# Side-chain changes in a minibinder against a Fusarium ricin B lectin domain protein

A tryptophan at the very end of the target chain was the landmark of this site, a patch of strands bordered by loops rich in charged residues. The target was a ricin B lectin domain-containing protein from the Fusarium fujikuroi species complex, and a 92-residue minibinder faced it with helices 3 and 4. All complexes were modeled, and all binding outcomes were predicted from them rather than measured.

Target sequence: MSEPSSRPQQPKFIGAFNFIVEATGTLIDLAGGGGQEPPVIAYMMQDDGNHRNQIWSVYSVPDKHTVVIKSEADGRLTIIVGRDSPVRTEHVHWSDERAQWRFQGSDIDNLDNGEPVSVCSASRPDSVLDLEGGIPTGRILTYNYHGSPNQLFKLQRKW

Starting binder: MTIEEEVEVLKGLTDADEIVDLFKGIVAHLGKEEGLTLNQKREVAETLAKLVNKFVKQGKLSTDQKYELLDVLHVQMQDVEAKAEAKAAAAQ

Predicted complex (target, then binder):
Amino acid sequence: MSEPSSRPQQPKFIGAFNFIVEATGTLIDLAGGGGQEPPVIAYMMQDDGNHRNQIWSVYSVPDKHTVVIKSEADGRLTIIVGRDSPVRTEHVHWSDERAQWRFQGSDIDNLDNGEPVSVCSASRPDSVLDLEGGIPTGRILTYNYHGSPNQLFKLQRKW
Amino acid sequence: MTIEEEVEVLKGLTDADEIVDLFKGIVAHLGKEEGLTLNQKREVAETLAKLVNKFVKQGKLSTDQKYELLDVLHVQMQDVEAKAEAKAAAAQ
Repeated sequence: MSEPSSRPQQPKFIGAFNFIVEATGTLIDLAGGGGQEPPVIAYMMQDDGNHRNQIWSVYSVPDKHTVVIKSEADGRLTIIVGRDSPVRTEHVHWSDERAQWRFQGSDIDNLDNGEPVSVCSASRPDSVLDLEGGIPTGRILTYNYHGSPNQLFKLQRKW
Repeated sequence: MTIEEEVEVLKGLTDADEIVDLFKGIVAHLGKEEGLTLNQKREVAETLAKLVNKFVKQGKLSTDQKYELLDVLHVQMQDVEAKAEAKAAAAQ
């Protein structure tokens, strides 16, 4: 049978961004320095947000109406691990259900318009990215949505 | 022309084909340019990405053209970042 028209759509690059936590002004950061699985945390902005640990590439997945979020530091996708658990980056195919996210609060074509968004898990729709306890350099986990500023992010475009 | 001058020309264009061609030319120039710091290249990339969004809002580019250009820019910036990282490592 014909193959070109049945090929699944590939993810489309939307932009590379800093994710600034509304509550604290700190950035989602892939903590470096060693260990087997570096944690995803919030941290103070470094080098005007140009440190690769603080840059996240967002790709749309058109067939699912979701996005995947890739660390520019390790090239891996951000995944939900479980209820009330820190997120991590993982080498998975872009179609992995755990890597599927949706933004609420802004149009995907205008993510850097200054409006805060929540970052919702598509596989666990009540769970959103959450800065644990609003601690400026705390862990980024998924938690039930409640709309507090530690669950809201402003995206600053880097490219 | 300098990259800055090319960006200023780009800002004034109205034809989609001309915008696409010049944008891709600027991105290629950015990749080859040795007279700009990494931070200066990042500033250019940010400006280019914002211009593409503006062109779509103005009806000068389609959404498909936007994502084509953003992908070209993304690939180039990954190369720029990788080269800068390799150069820094070699200097130690």

Each step changed the reference, meaning the best design so far, beginning with the starting binder.

## Step 1: L73R

Binder L73, on helix 4, only grazed target W159. By the model's reckoning, the L73R variant was a far weaker binder than the reference. It had no reliable pose, but a long, charged side chain probably fitted badly in this nonpolar spot.

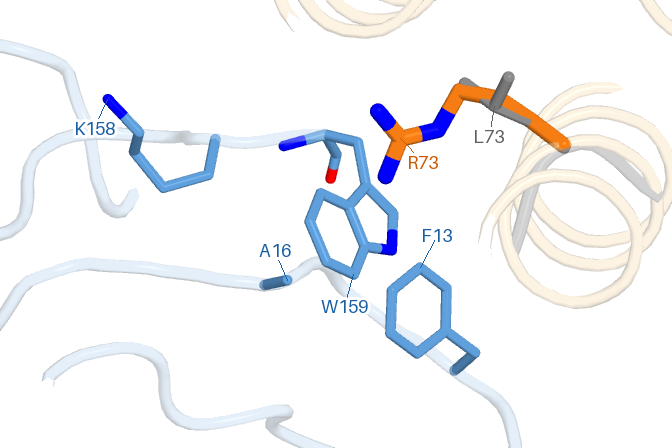
L73R laid onto the reference pose, with the old side chain gray, the new one orange and target F13, A16, K158 and W159 blue. Dashes in these pictures mark polar contacts in a single prediction; the text follows the consensus of the predictions, so the two can differ.

## Step 2: H74E

On helix 4, binder H74 rested against target F13 and Y59 and hydrogen-bonded to Y59 and W159. The modeled interface after H74E was plausibly less stable. The binder could not be placed with confidence, so no contacts explained the loss.

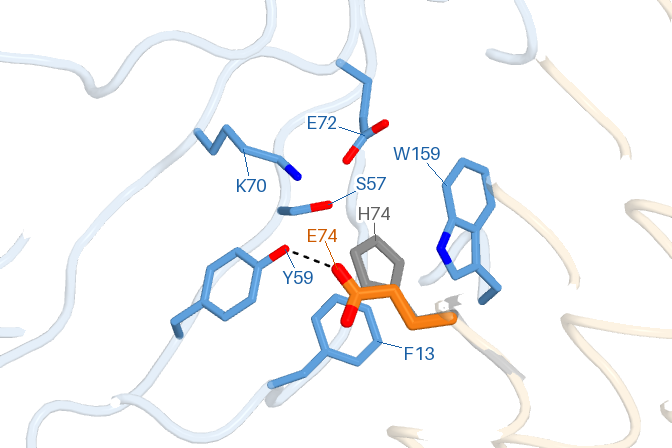
H74E among target F13, Y59, E72 and W159.

## Step 3: H74F

H74F put a larger, nonpolar ring in place of the same histidine, beside target F13, Y59 and W159. Relative to the reference, predicted binding deteriorated sharply. No dependable pose emerged. The ring may have been too bulky, or the starting binder may have relied on the histidine's hydrogen bonds.

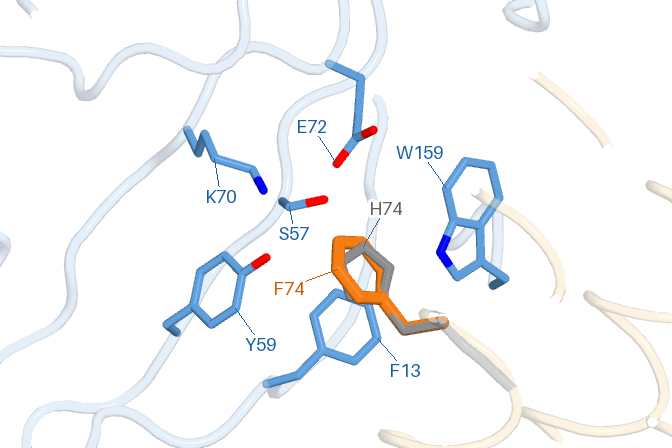
H74F laid onto the reference pose, near target F13, Y59 and W159.

## Step 4: Q78L

Binder Q78, on helix 4, lightly brushed target Y59, K70 and E72. The model rated the Q78L variant a weaker binder than the reference. Leucine kept only a faint contact with E72, suggesting that this charged edge suited a polar side chain better.

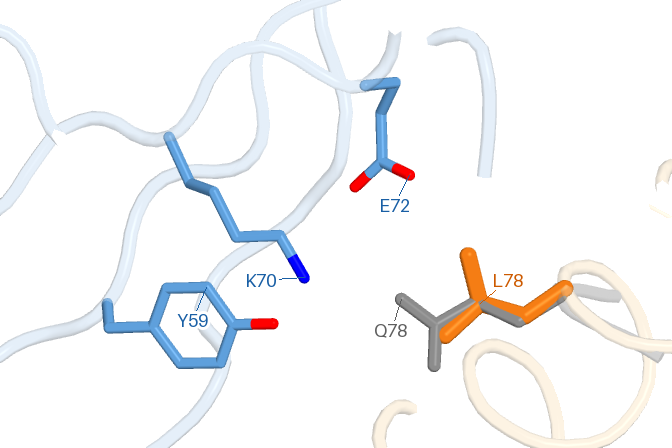
Q78L beside target Y59, K70 and E72.

## Step 5: Y67R

Binder Y67, on helix 4, lay against target I14 and hydrogen-bonded to D109. After Y67R, the computed interface was plausibly much less stable. The pose was uncertain, though any attraction between arginine and D109 apparently failed to make up for the lost ring.

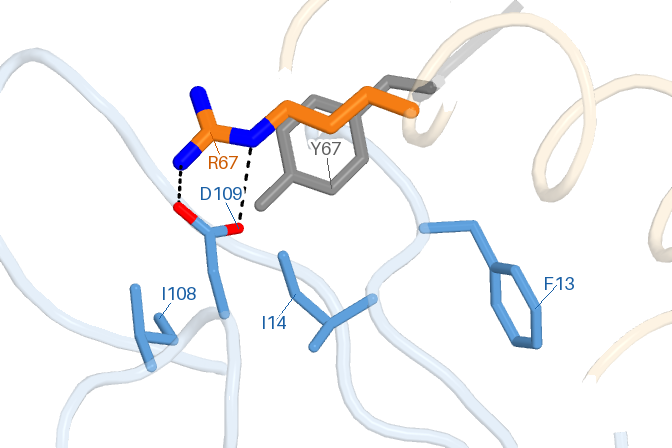
Y67R near target F13, I14, I108 and D109.

## Step 6: L70E

Binder L70, also on helix 4, made glancing contact with target F13, I14 and R157. With L70E, predicted binding fell far below that of the reference. No trustworthy pose was found. One likely cost was stripping water from a carboxylate beside hydrophobic residues.

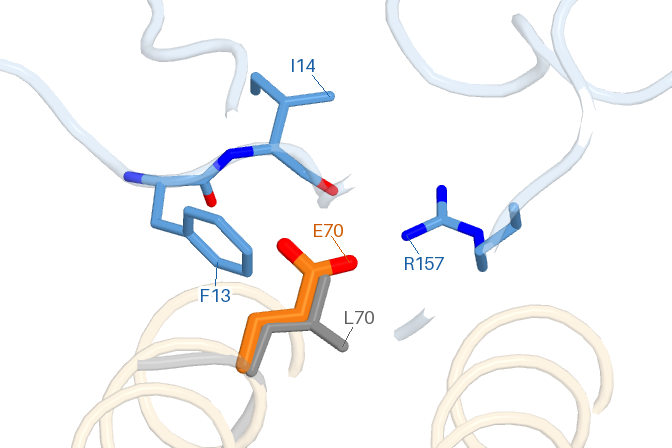
L70E laid onto the reference pose, with target F13, I14 and R157.

## Step 7: A49I

On helix 3, binder A49 sat against target W159. As the model judged it, A49I made a much weaker binder than the reference. Its placement was unresolved, but the branched side chain may have held the helix away from the target.

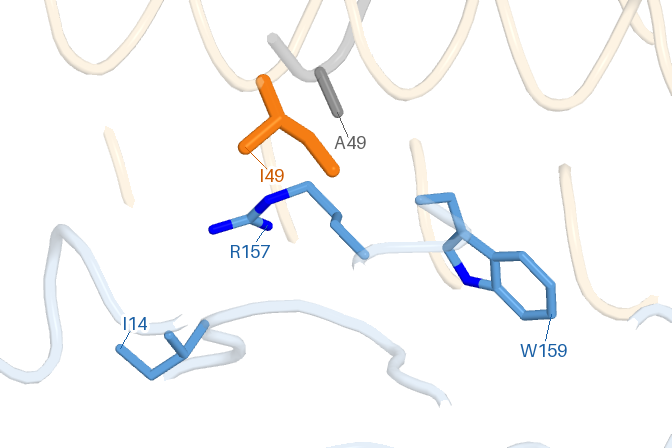
A49I with target I14, R157 and W159.

## Step 8: Y67E

Y67E put an acid in place of the binder tyrosine that touched target I14 and bonded to D109. The resulting interface was predicted to be far less stable. As with arginine, there was no credible pose, which suggested that the starting binder depended on the tyrosine's contacts.

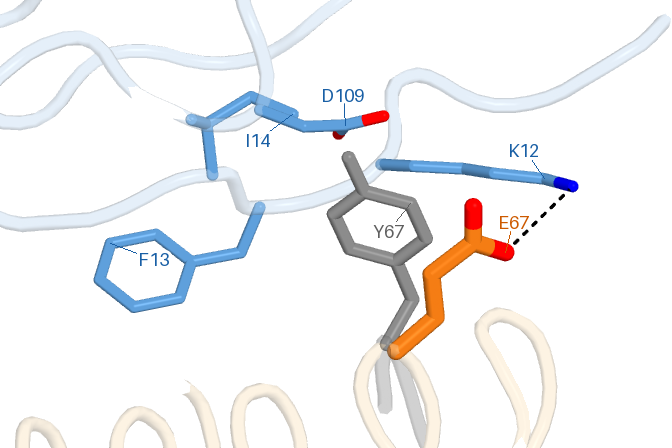
Y67E near target K12, F13, I14 and D109.

## Step 9: A45Q

Binder A45, on helix 3, just reached target K158 and W159. For A45Q, computed binding deteriorated greatly against the reference. Without a settled pose the cause was unclear, although glutamine may have needed more room than W159 allowed. The starting binder remained the reference.

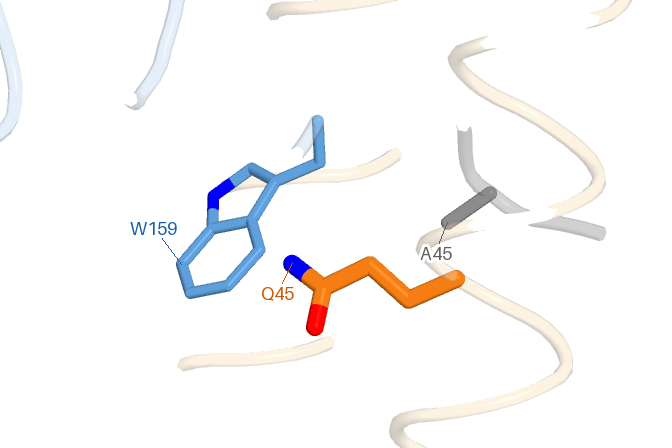
A45Q beside target W159.

## Step 10: E46A

Binder E46, on helix 3, leaned on target K158. By the model's estimate, the E46A variant was a stronger binder than the reference, and the change was carried forward.

Alanine fitted against target R157 and K158. Binder N39 gained contact and a hydrogen bond with target N50, and binder A45 settled onto W159. In exchange, binder A49 left W159, and binder K66 and Y67 lost their hydrogen bonds to target D109. The smaller residue probably let the helix reseat. Glutamate had formed no salt bridge despite its basic neighbors, so its charge may have contributed little.

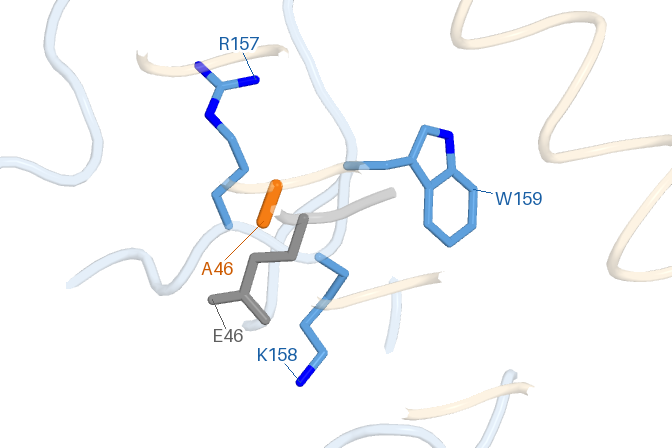
E46A with target R157, K158 and W159.

## Step 11: H74V

In the new reference, binder H74 touched target F13 and still hydrogen-bonded to Y59 and W159. The modeled interface after H74V was plausibly about as stable as before, and the change was not kept.

Valine retained the F13 contact without the hydrogen bonds. Elsewhere, target R52 gained a salt bridge and a backbone hydrogen bond with binder E81, but came close to the like charge of binder R42. These shifts may have balanced out.

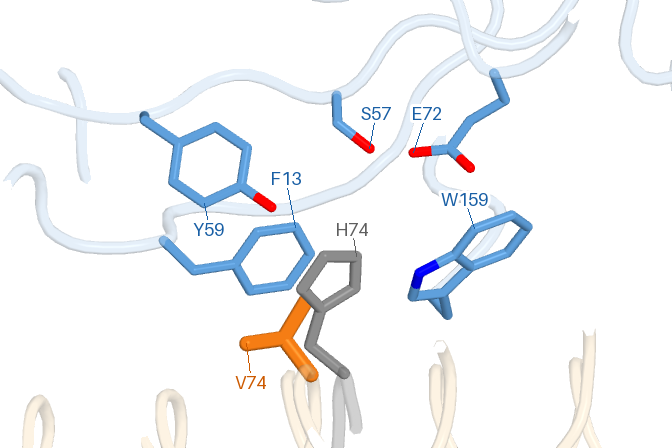
H74V among target F13, Y59, E72 and W159.

## Step 12: K50R

Binder K50, on helix 3, lay alongside target R157. With K50R, predicted binding improved, and this variant became the reference. Arginine formed a salt bridge with target D112. Its broad guanidinium group presumably reached the acid better than lysine had, outweighing the nearby positive charge of R157.

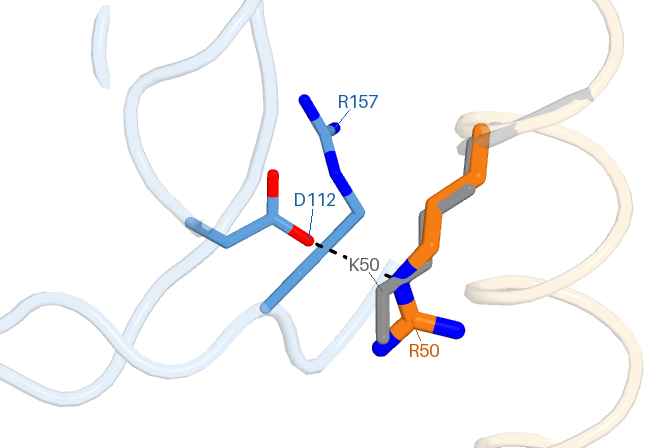
K50R with target D112 and R157.

## Step 13: E81M

Binder E81, on helix 4, rested on target W159. The model ranked the E81M variant a far stronger binder than the reference, and it was adopted.

Methionine contacted target N50 and R52 as well as W159, and binder L73 closed onto W159. Binder R42 gave up its packing and backbone hydrogen bond at target N50, bonding instead to the backbone of R157 and lying against K158. A flexible, uncharged side chain likely filled the space beside the tryptophan without the cost of burying an acid.

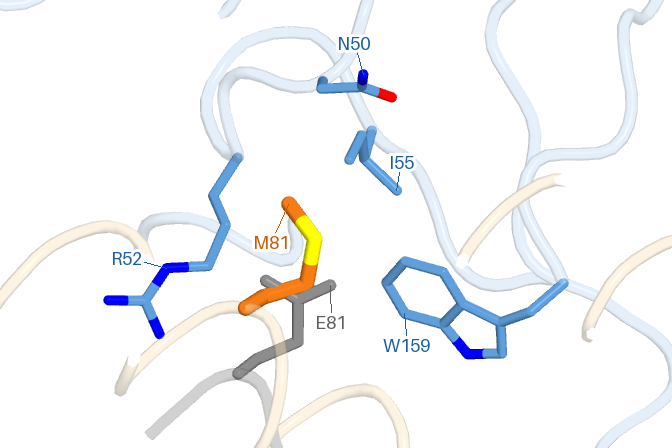
E81M among target N50, R52, I55 and W159.

## Step 14: H74D

Binder H74 now pressed against target F13 and W159, with hydrogen bonds to Y59 and W159. After H74D, the interface was expected to be about as stable as before, so histidine stayed.

Aspartate kept the F13 contact and the bond to W159, but sat near the like charge of target E72. Binder Q78 traded packing against E72 for a hydrogen bond to target R52, and binder M81 lost touch with target N50. Glutamate had fared worse here, but both side-chain length and the reference differed, so either could have mattered.

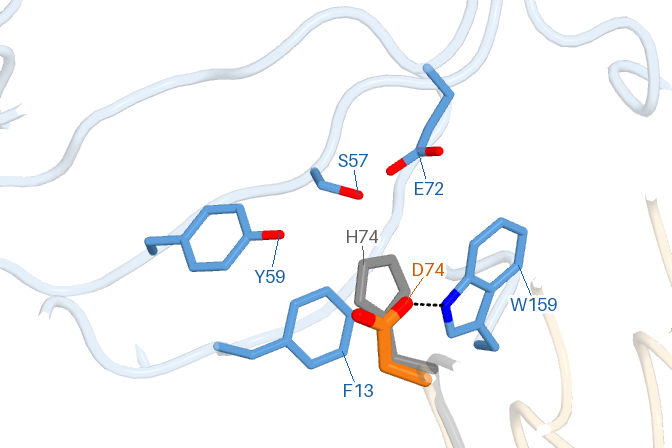
H74D near target F13, Y59, E72 and W159.

## Step 15: R50H

Binder R50 was salt-bridged to target D112 and close to R157. With R50H, predicted binding persisted essentially unchanged, and arginine was retained. Histidine hydrogen-bonded to D112 and touched both D112 and R157, while binder Q78 eased off target E72. Less repulsion from R157 may have offset the lost salt bridge.

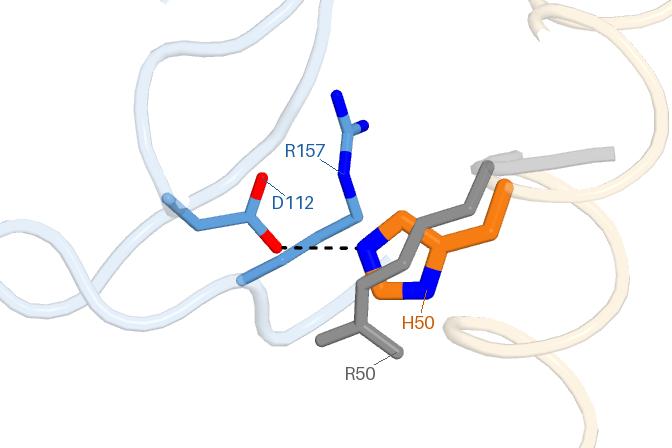
R50H with target D112 and R157.

## Step 16: Y67E

In this reference, binder Y67 lay against target K12, in place of its original partners I14 and D109. By the model's reckoning, the Y67E variant was about as good a binder as the reference, which was left as it stood.

Glutamate kept the K12 contact and added a salt bridge to it, while packing was lost between binder L70 and target I14 and between binder Q78 and target E72. The same change had been very costly in step 8. Its effect probably depended on which target residues the position faced and how well the rest of the interface held.

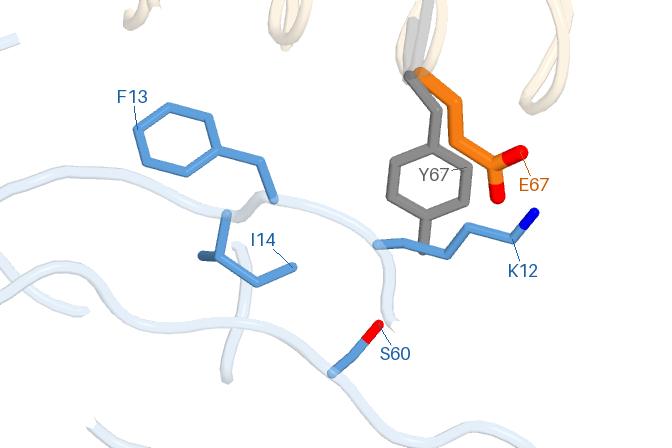
Y67E near target K12, F13, I14 and S60.

## The E46A/K50R/E81M design

The best design overall carried E46A/K50R/E81M. It had a confidently modeled interface and was predicted to bind far better than the start.

Final binder: MTIEEEVEVLKGLTDADEIVDLFKGIVAHLGKEEGLTLNQKREVAATLARLVNKFVKQGKLSTDQKYELLDVLHVQMQDVMAKAEAKAAAAQ

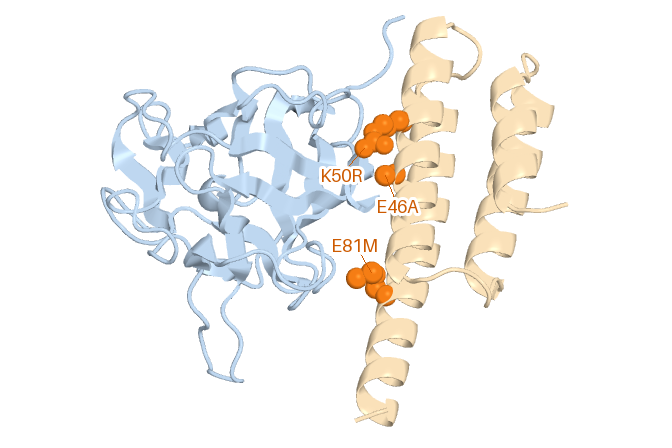
The whole final complex, with the target pale blue, the binder pale orange and the E46A/K50R/E81M side chains as orange spheres.

## What this target wanted from a binder

The predictions favored a largely nonpolar surround for target W159, supplied by binder A45, L73, M77 and M81, with binder L70 covering target I14. Methionine at 81 gave the largest predicted gain. On helix 3, they favored alanine at 45, 46 and 49, close against the target's terminal strand.

Around that core, the models favored polar partners. Binder position 50 did best with arginine or histidine, both of which engaged target D112, and binder Q78 hydrogen-bonded to target E72. Binder N39 and R42 bonded to target N50, binder N53 and K66 to target D109, and binder E85 to target R52, although these positions were never varied.

Binder H74 and Y67 were the safest choices at their positions: replacing them hurt predicted binding in the starting design and brought no clear gain later. The changes to avoid, each tested only on the starting binder, were charge at 70 or 73, added bulk at 45 or 49, phenylalanine or glutamate at 74, and leucine at 78. Several of these positions had scarcely touched the target, so light contact was a poor sign that a residue was free to change.